User: What surface of the target does this minibinder cover?

Model: The target is asparaginase, and the modelled site spans a strand, the loop that follows it and a neighbouring helix. All structures and binding effects here are computed, and would take experiments to confirm.

User: The target sequence is: MSIKIFITGGTFDKEYNELTGTLFFKDSHMSEILKLGRNKAEVDIRTLMMIDSLEMTDEDRNLIAYQCQHCAEDKIIITHGTDTMADTAALIAKTITNKTIVLTGAMIPYKFGSSDGLFNLGCAIAFVQTLPSGVYVAMNGQYFKAGTVRKNRQTGSFELIPT

The 75-residue starting binder is: RLEELRERYGRVFADQLLILYRRRGSLSAASVREVMERNGGDVDVFELMSAVYDVVDSGEYKAPLSERAEELLDQ

In silico complex, binder last:
């Protein structure tokens, strides 16, 4: 059973530009990360976009939902920037209820050597194979249903929305 | 998949999108709409992008592409 991985950018795939002192997108590191983790799950990878999640528009999020709806796989992982990941999860959940979709990302770029990306991806691969149909955010060893989660900007952690 | 994309949407238009993807590593809906406005036509952006992604996944986007398409993007 194949898992679809959609890449949309975020800190996971950023690299540092030493000349400008800024982070930028060059290429996806997904294949390297899966190889480093010795992944044996059957995956199919597609790069949709390489966009900072703060610059992502609703049209970009709708494209992601469209691709999720129209792919053959019913188990989907989306790599996404952490700042607006919860917004994308909520948007996808409005239209897709019959697939297991897990959004994840990283707080530290993969190229920095201390990245949390490998850990979060490993959790996402496990969650996507075991969770019931629905849309989830998986970060830091936890998972949350879409619509119930926010990024706490003071701590950088994901948490349930206060009731 | 490349030739199907070119036949359906026009060679120059299709190649512009593939050159743009080749340069940037991805396409945004805004970038596709900019190219669409130059070439006219009323196409479903998401359907078009799905067809482009299929060409990219197959590796066919690395084939020789139109010089005219490259010229238009450079303007």
């Amino acid at each position: 059973m194949s898992i679809k991985i959609f890449i949309t950018g975020g800190t996971f795939d950023k690299e540092y530009n030493e000349l400008t002192g800024t982070l930028f997108f060059k290429d996806s590191h997904m294949s390297e990360i899966l190889k480093l983790g010795r992944n044996k799950a059957e995956v199919d990878i597609r790069t949709l976009m390489m966009i900072d999640s703060l610059e992502m528009t609703d049209e970009d999020r709708n494209l992601i939902a469209y691709q999720c709806q129209h792919c053959a796989e019913d188990k989907i992982i989306i790599t996404h920037g952490t700042d607006t990941m919860a917004d994308t999860a909520a948007l996808i959940a409005k239209t897709i209820t019959n697939k297991t979709i897990v959004l994840t990302g990283a707080m530290i770029p993969y190229k920095f050597g201390s990245s949390d990306g490998l850990f979060n991806l490993g959790c996402a691969i496990a969650f996507v194979q075991t969770l019931p149909s629905g849309v989830y955010v998986a970060m830091n060893g936890q998972y949350f249903k879409a619509g119930t989660v926010r990024k706490n900007r003071q701590t950088g952690s994901f948490e349930l929305i206060p009731t | 998949r490349l030739e199907e994309l070119r036949e359906r949407y026009g060679r120059v238009f299709a190649d512009q999108l593939l050159i743009l993807y080749r340069r940037r590593g991805s396409l945004s809906a805004a970038s596709v709409r900019e190219v669409m406005e130059r070439n006219g036509g009323d196409v479903d952006v998401f359907e078009l992008m799905s067809a482009v992604y299929d060409v990219v996944d197959s590796g066919e986007y690395k084939a020789p592409l139109s010089e005219r398409a490259e010229e238009l993007l450079d303007q």

Is S28D in the binder harmful or helpful?

Model: Helpful, apparently, with a large predicted gain. The starting binder has no reliable placement on the target, whereas this variant does. Binder D28 sits in a loop and makes no lasting target contact, so the contacts don't explain the gain. S28D is kept in the parent sequence, the best design so far, on which each new variant builds.

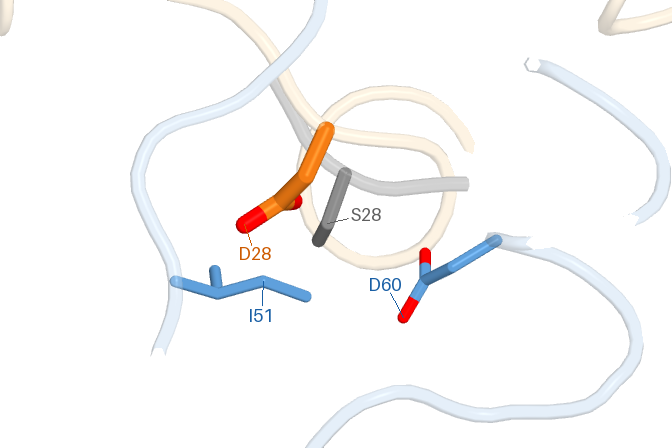
Binder mutation S28D is shown with the old side chain gray, the new one orange, and target I51 and D60 blue. Dashes in these pictures mark polar contacts in a single prediction; some don't hold up in repeat predictions, and the text doesn't count them.

User: Does S26G+A29V give the target a stronger partner than the parent sequence?

Model: Yes, a far stronger one is predicted, and both mutations carry forward. In the binder's loop, S26 rests against target M49 and M50, while G26 only grazes L48 and M49. In binder helix 3, A29 touches just target E59, but V29 also reaches D60 and L63, with a backbone hydrogen bond to D60. Binder Y21 and L27 gain hydrogen bonds to the backbones of target T47 and L48, respectively, although binder D28 now lies near the like-charged target D60. Valine may fill the space better, but neither mutation is tested alone.

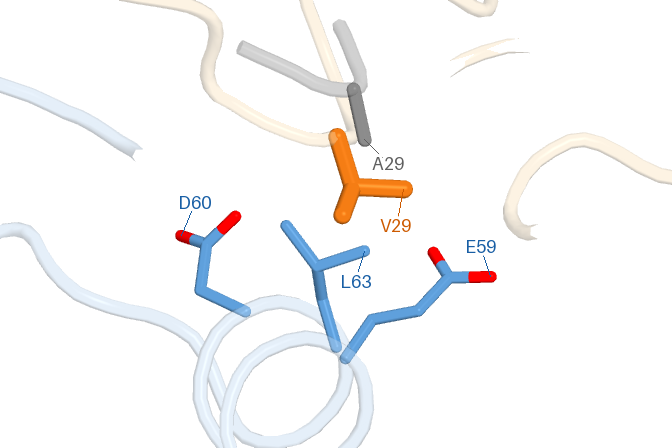
A29V is shown with target E59, D60 and L63.

User: Could R33L+D57Y boost the binder's affinity?

Model: No, predicted binding falls sharply. In the parent sequence, binder R33 in helix 3 forms a salt bridge with target E59, and binder D57 in helix 4 forms one with target R46, despite lying near target D44. The variant removes both charges and has no dependable pose. Either mutation could be responsible.

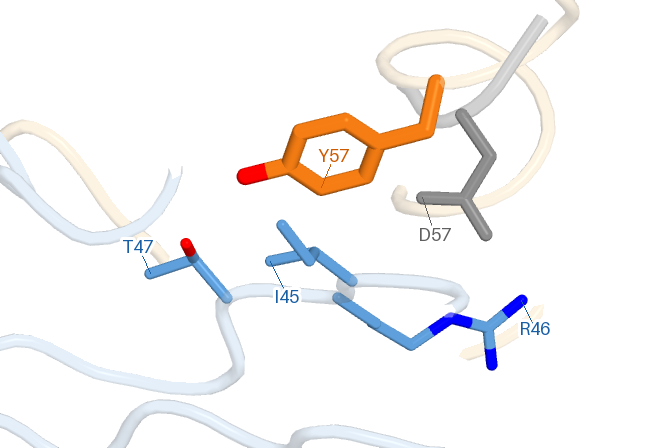
D57Y is overlaid on the parent pose with target I45, R46 and T47.

User: Is R33L alone harmful or helpful?

Model: Neither, according to the prediction. Leucine gives up the salt bridge to target E59 and finds no lasting contact in its place, so that bridge seems dispensable. This points to D57Y, alone or in combination, as the source of the previous loss. The parent sequence keeps R33.

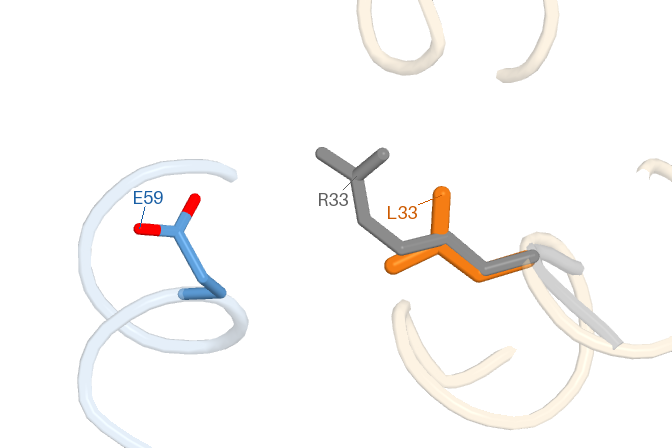
R33L is shown with target E59.

User: Does D28T make a stronger partner?

Model: No, an equivalent one in the model, so D28 stays. Threonine removes the negative charge near target D60 and leans on target I51, but binder V29 stops packing against D60. These small changes may offset each other.

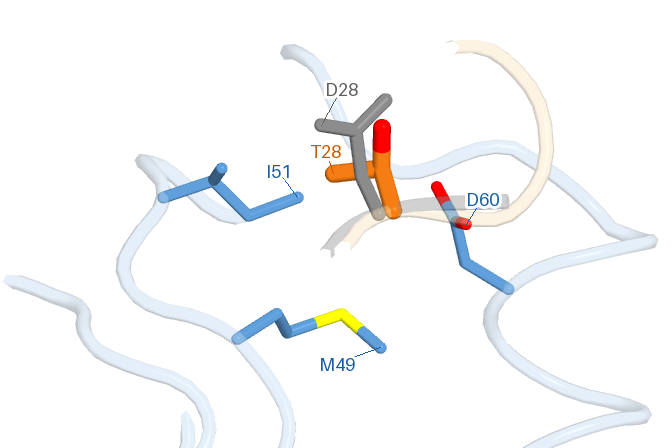
D28T is shown with target M49, I51 and D60.

User: Could E47R+D57L boost binding?

Model: No, it is expected to reduce binding greatly, and the variant cannot be placed reliably. Binder E47, in helix 4, only brushes target Y66, whereas binder D57 pairs with target R46. Losing that pair is the likelier cause, though E47R may contribute.

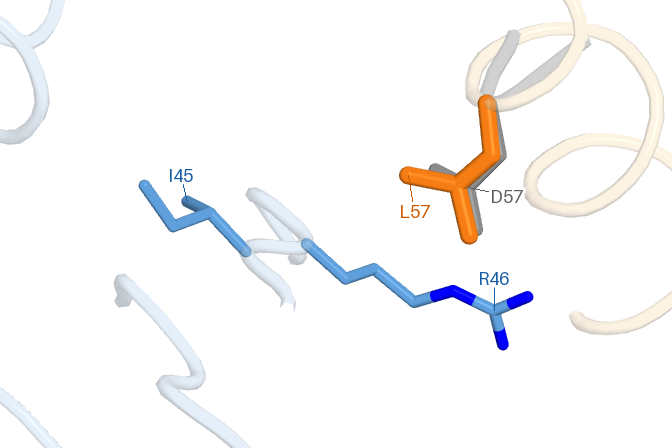
D57L is overlaid on the parent pose with target I45 and R46.

User: Is Y53W harmful or helpful?

Model: Harmful, the prediction suggests. Binder Y53, in helix 4, lies against target R46, L48, L63 and Q67 and hydrogen-bonds to the L48 backbone. Tryptophan keeps these contacts and adds a bond to the target T47 backbone, but binder Y21 loses its own bond there. Binder D57 also loses its proximity to target D44. The larger ring may disturb the surrounding fit.

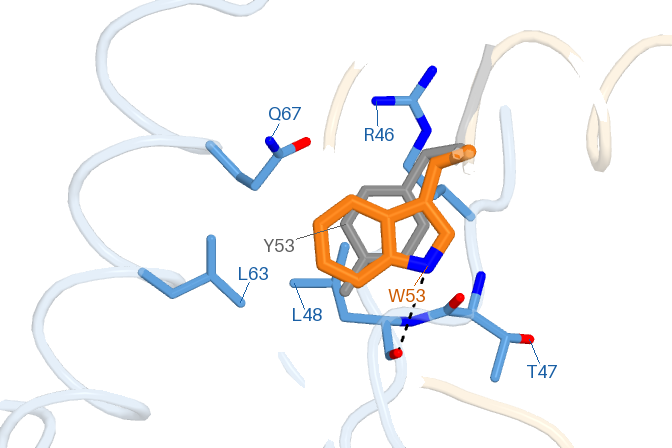
Y53W is shown with target R46, T47, L48, L63 and Q67.

User: Does V29R+D57N give the target a stronger partner?

Model: No, a much weaker one is predicted, with no trustworthy pose. Arginine puts a long, charged chain where binder V29 fits against target E59, D60 and L63. Asparagine keeps the size of binder D57 but lacks the charge that pairs with target R46. Either change could matter.

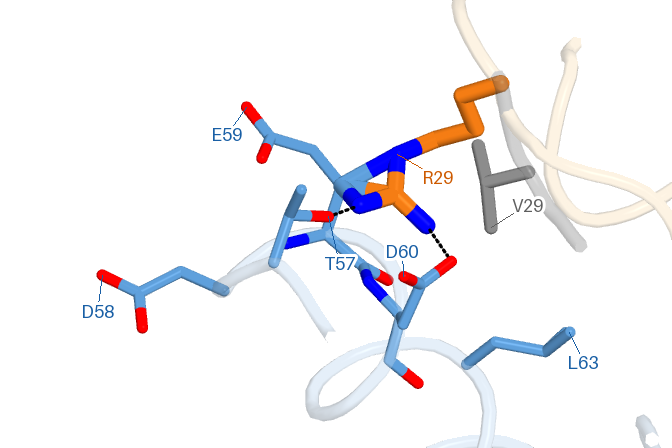
V29R is shown with target T57, D58, E59, D60 and L63.

User: Could M49W in the binder boost affinity?

Model: No, computed binding drops steeply. Binder M49, in helix 4, nestles against target L63, and with tryptophan there the placement becomes uncertain. A rigid double ring probably cannot fit where the flexible methionine does.

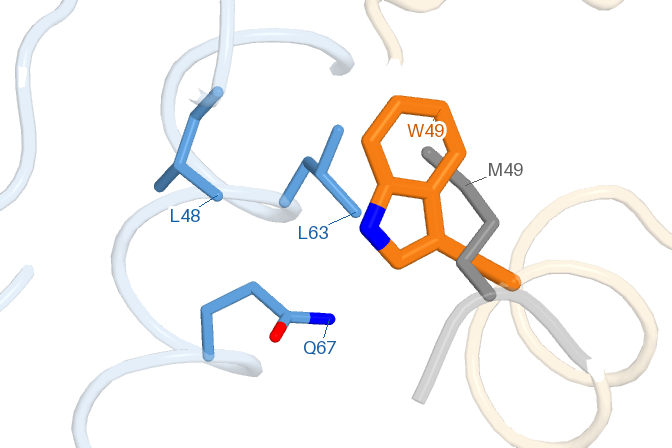
Binder M49W is shown with target L48, L63 and Q67.

User: Is M49E+D54G harmful or helpful?

Model: Very harmful, going by the model, which finds no reliable pose. Glutamate brings a charge to the hydrophobic contact with target L63. Glycine removes the salt bridge from binder D54 to target R46 and may also loosen helix 4. Their shares of the loss cannot be separated.

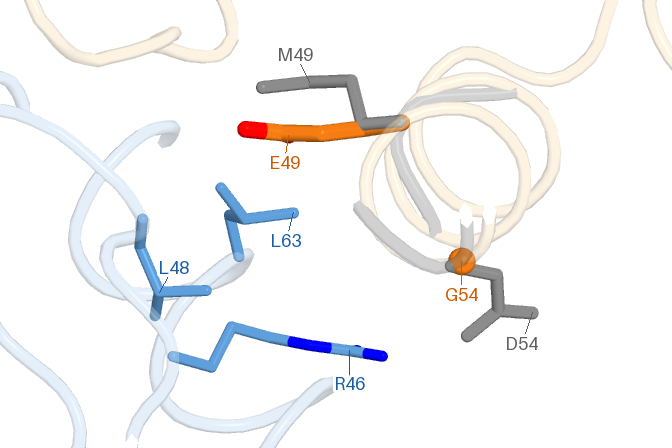
M49E+D54G is overlaid on the parent pose with target R46, L48 and L63.

User: Does L27D+R33H make a stronger partner?

Model: No, a far weaker one is expected, and its position on the target is unresolved. In the parent sequence, binder L27 shares a backbone hydrogen bond with target L48, and binder R33 pairs with target E59. Since R33L is tolerated, aspartate unsettling the loop is the more plausible cause, though histidine is not cleared.

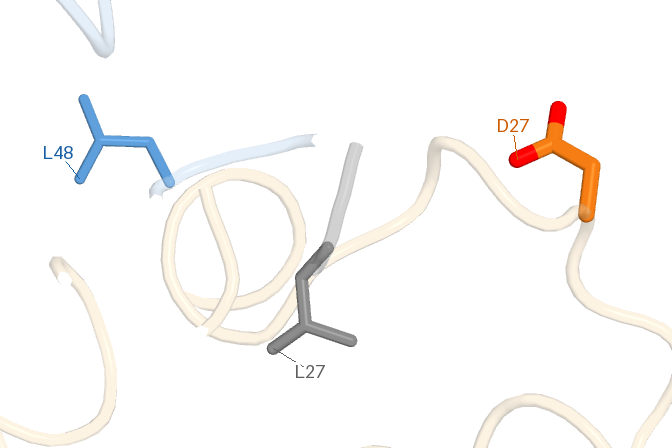
L27D is overlaid on the parent pose with target L48.

User: Could L27P+V29I boost binding?

Model: No, it lowers predicted binding. Binder I29 keeps valine's contacts, but P27 loses the backbone bond to target L48 and only skims target L48 and M49. Binder M49 also leaves target L63. New contacts, a backbone bond from binder G26 to target M50 and packing of binder R33 against target E59, apparently don't compensate. Proline, which has no amide hydrogen and restricts the backbone, is the likelier cause.

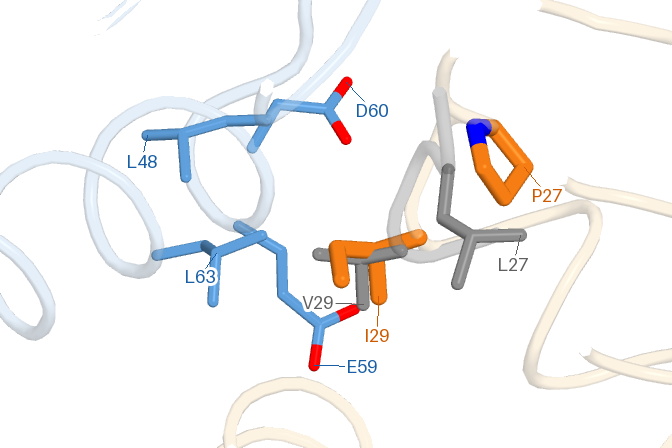
L27P+V29I is shown with target L48, E59, D60 and L63.

User: Is R1M+G41K harmful or helpful?

Model: Helpful, by the prediction, and both mutations join the parent sequence. These binder loop positions make no lasting target contact before or after. Binder R33 gains packing against target E59, but the contacts don't explain how either mutation helps.

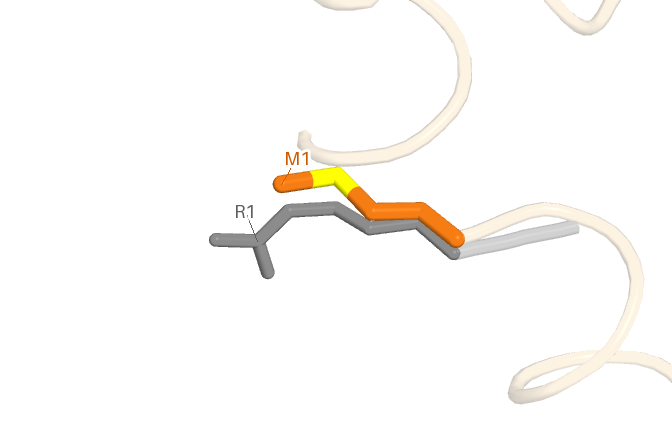
R1M is shown, with no target residue close enough to draw.

User: Does V29M give the target a stronger partner than this parent sequence?

Model: No, an equivalent one is predicted, so V29 stays. Methionine keeps the contacts with target E59, D60 and L63, including the backbone bond. Binder D28 is no longer close to target D60, and binder R33 loses its packing against target E59. Position 29 seems to accept more than one hydrophobic shape.

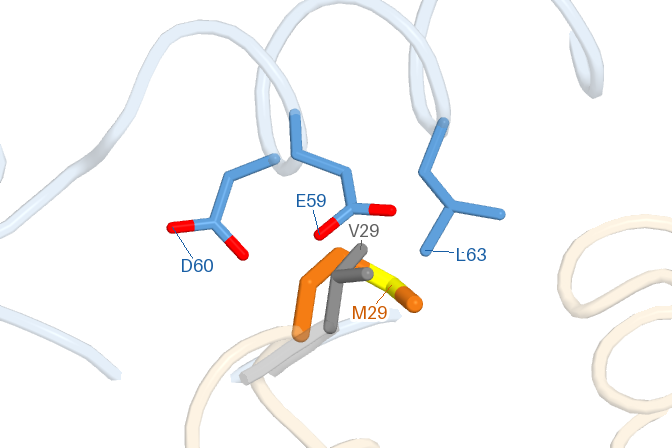
V29M is shown with target E59, D60 and L63.

User: Could D28K+A30G boost affinity?

Model: No, modelled binding stays about level, and neither mutation is kept. Binder K28 touches target I51, as D28 now does, turns the like-charge pairing with target D60 into a salt bridge, and hydrogen-bonds to the target E55 backbone. Binder position 30 hardly reaches D60 either way. Glycine may cost helix 3 some stability, or the new polar contacts may simply be worth little.

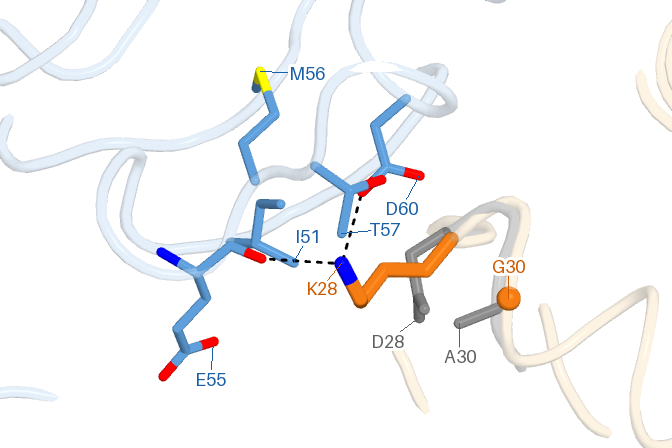
D28K+A30G is shown with target I51, E55, M56, T57 and D60.

User: Is E70V harmful or helpful?

Model: Neither, as computed, so E70 remains. This position in binder helix 5 has no lasting target contact with either side chain, which fits the neutral result.

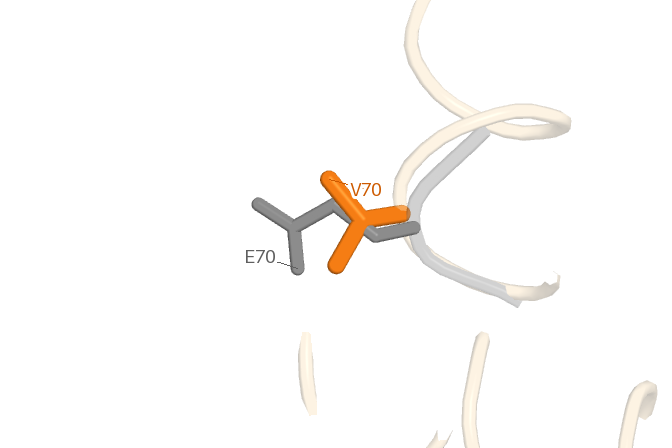
E70V is shown, with no target residue close enough to draw.

User: Does L27V make a stronger partner?

Model: No, a comparable one is predicted, and L27 stays. Valine preserves the backbone bond to target L48, and binder Y21 gains packing against target T47. Either aliphatic side chain seems able to support the loop's shape.

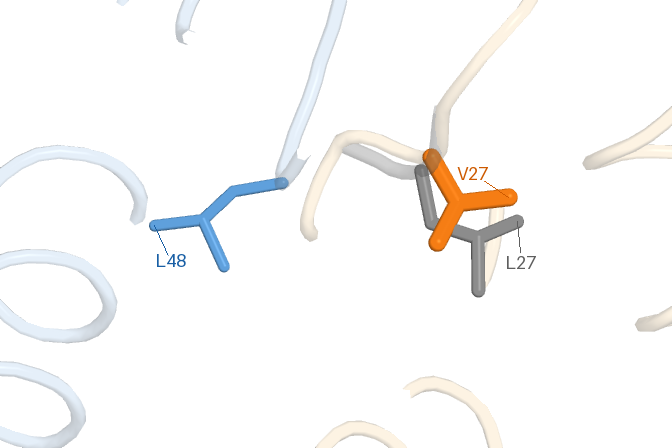
L27V is shown with target L48.

User: Which design is best overall, and what does this target want from a binder?

Model: The best carries R1M+S26G+S28D+A29V+G41K and is predicted to bind far better than the start, with a confidently modelled interface. Its sequence is: MLEELRERYGRVFADQLLILYRRRGGLDVASVREVMERNGKDVDVFELMSAVYDVVDSGEYKAPLSERAEELLDQ

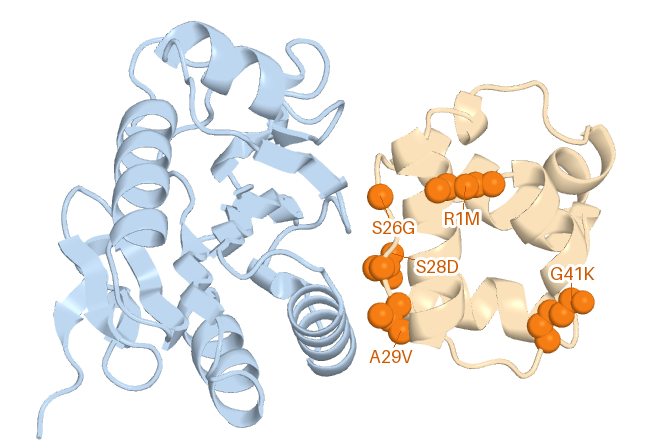
The whole final complex is shown with the target pale blue, the binder pale orange and the side chains that differ from the start as orange spheres.

The predictions favor hydrophobic cover for target L63: valine or methionine at binder position 29, methionine at 49 and tyrosine at 53. They also favor keeping binder D54 and D57 as acidic partners for target R46, though both are changed only in double mutants. On the binder, F46 lies along the target helix, S50 hydrogen-bonds to target Q67, and Y21 bonds to the target T47 backbone, but none of these three is varied.

In the binder's loop, the predictions favor leucine or valine at 27, with its backbone bonded to target L48. Position 28 accepts aspartate, threonine or, alongside A30G, lysine, and the salt bridge from 33 appears optional. They weigh against tryptophan at 49 or 53 and, less certainly because the mutations come in pairs, against a charge at 29 or 49, aspartate or proline at 27, and losing either acid beside target R46.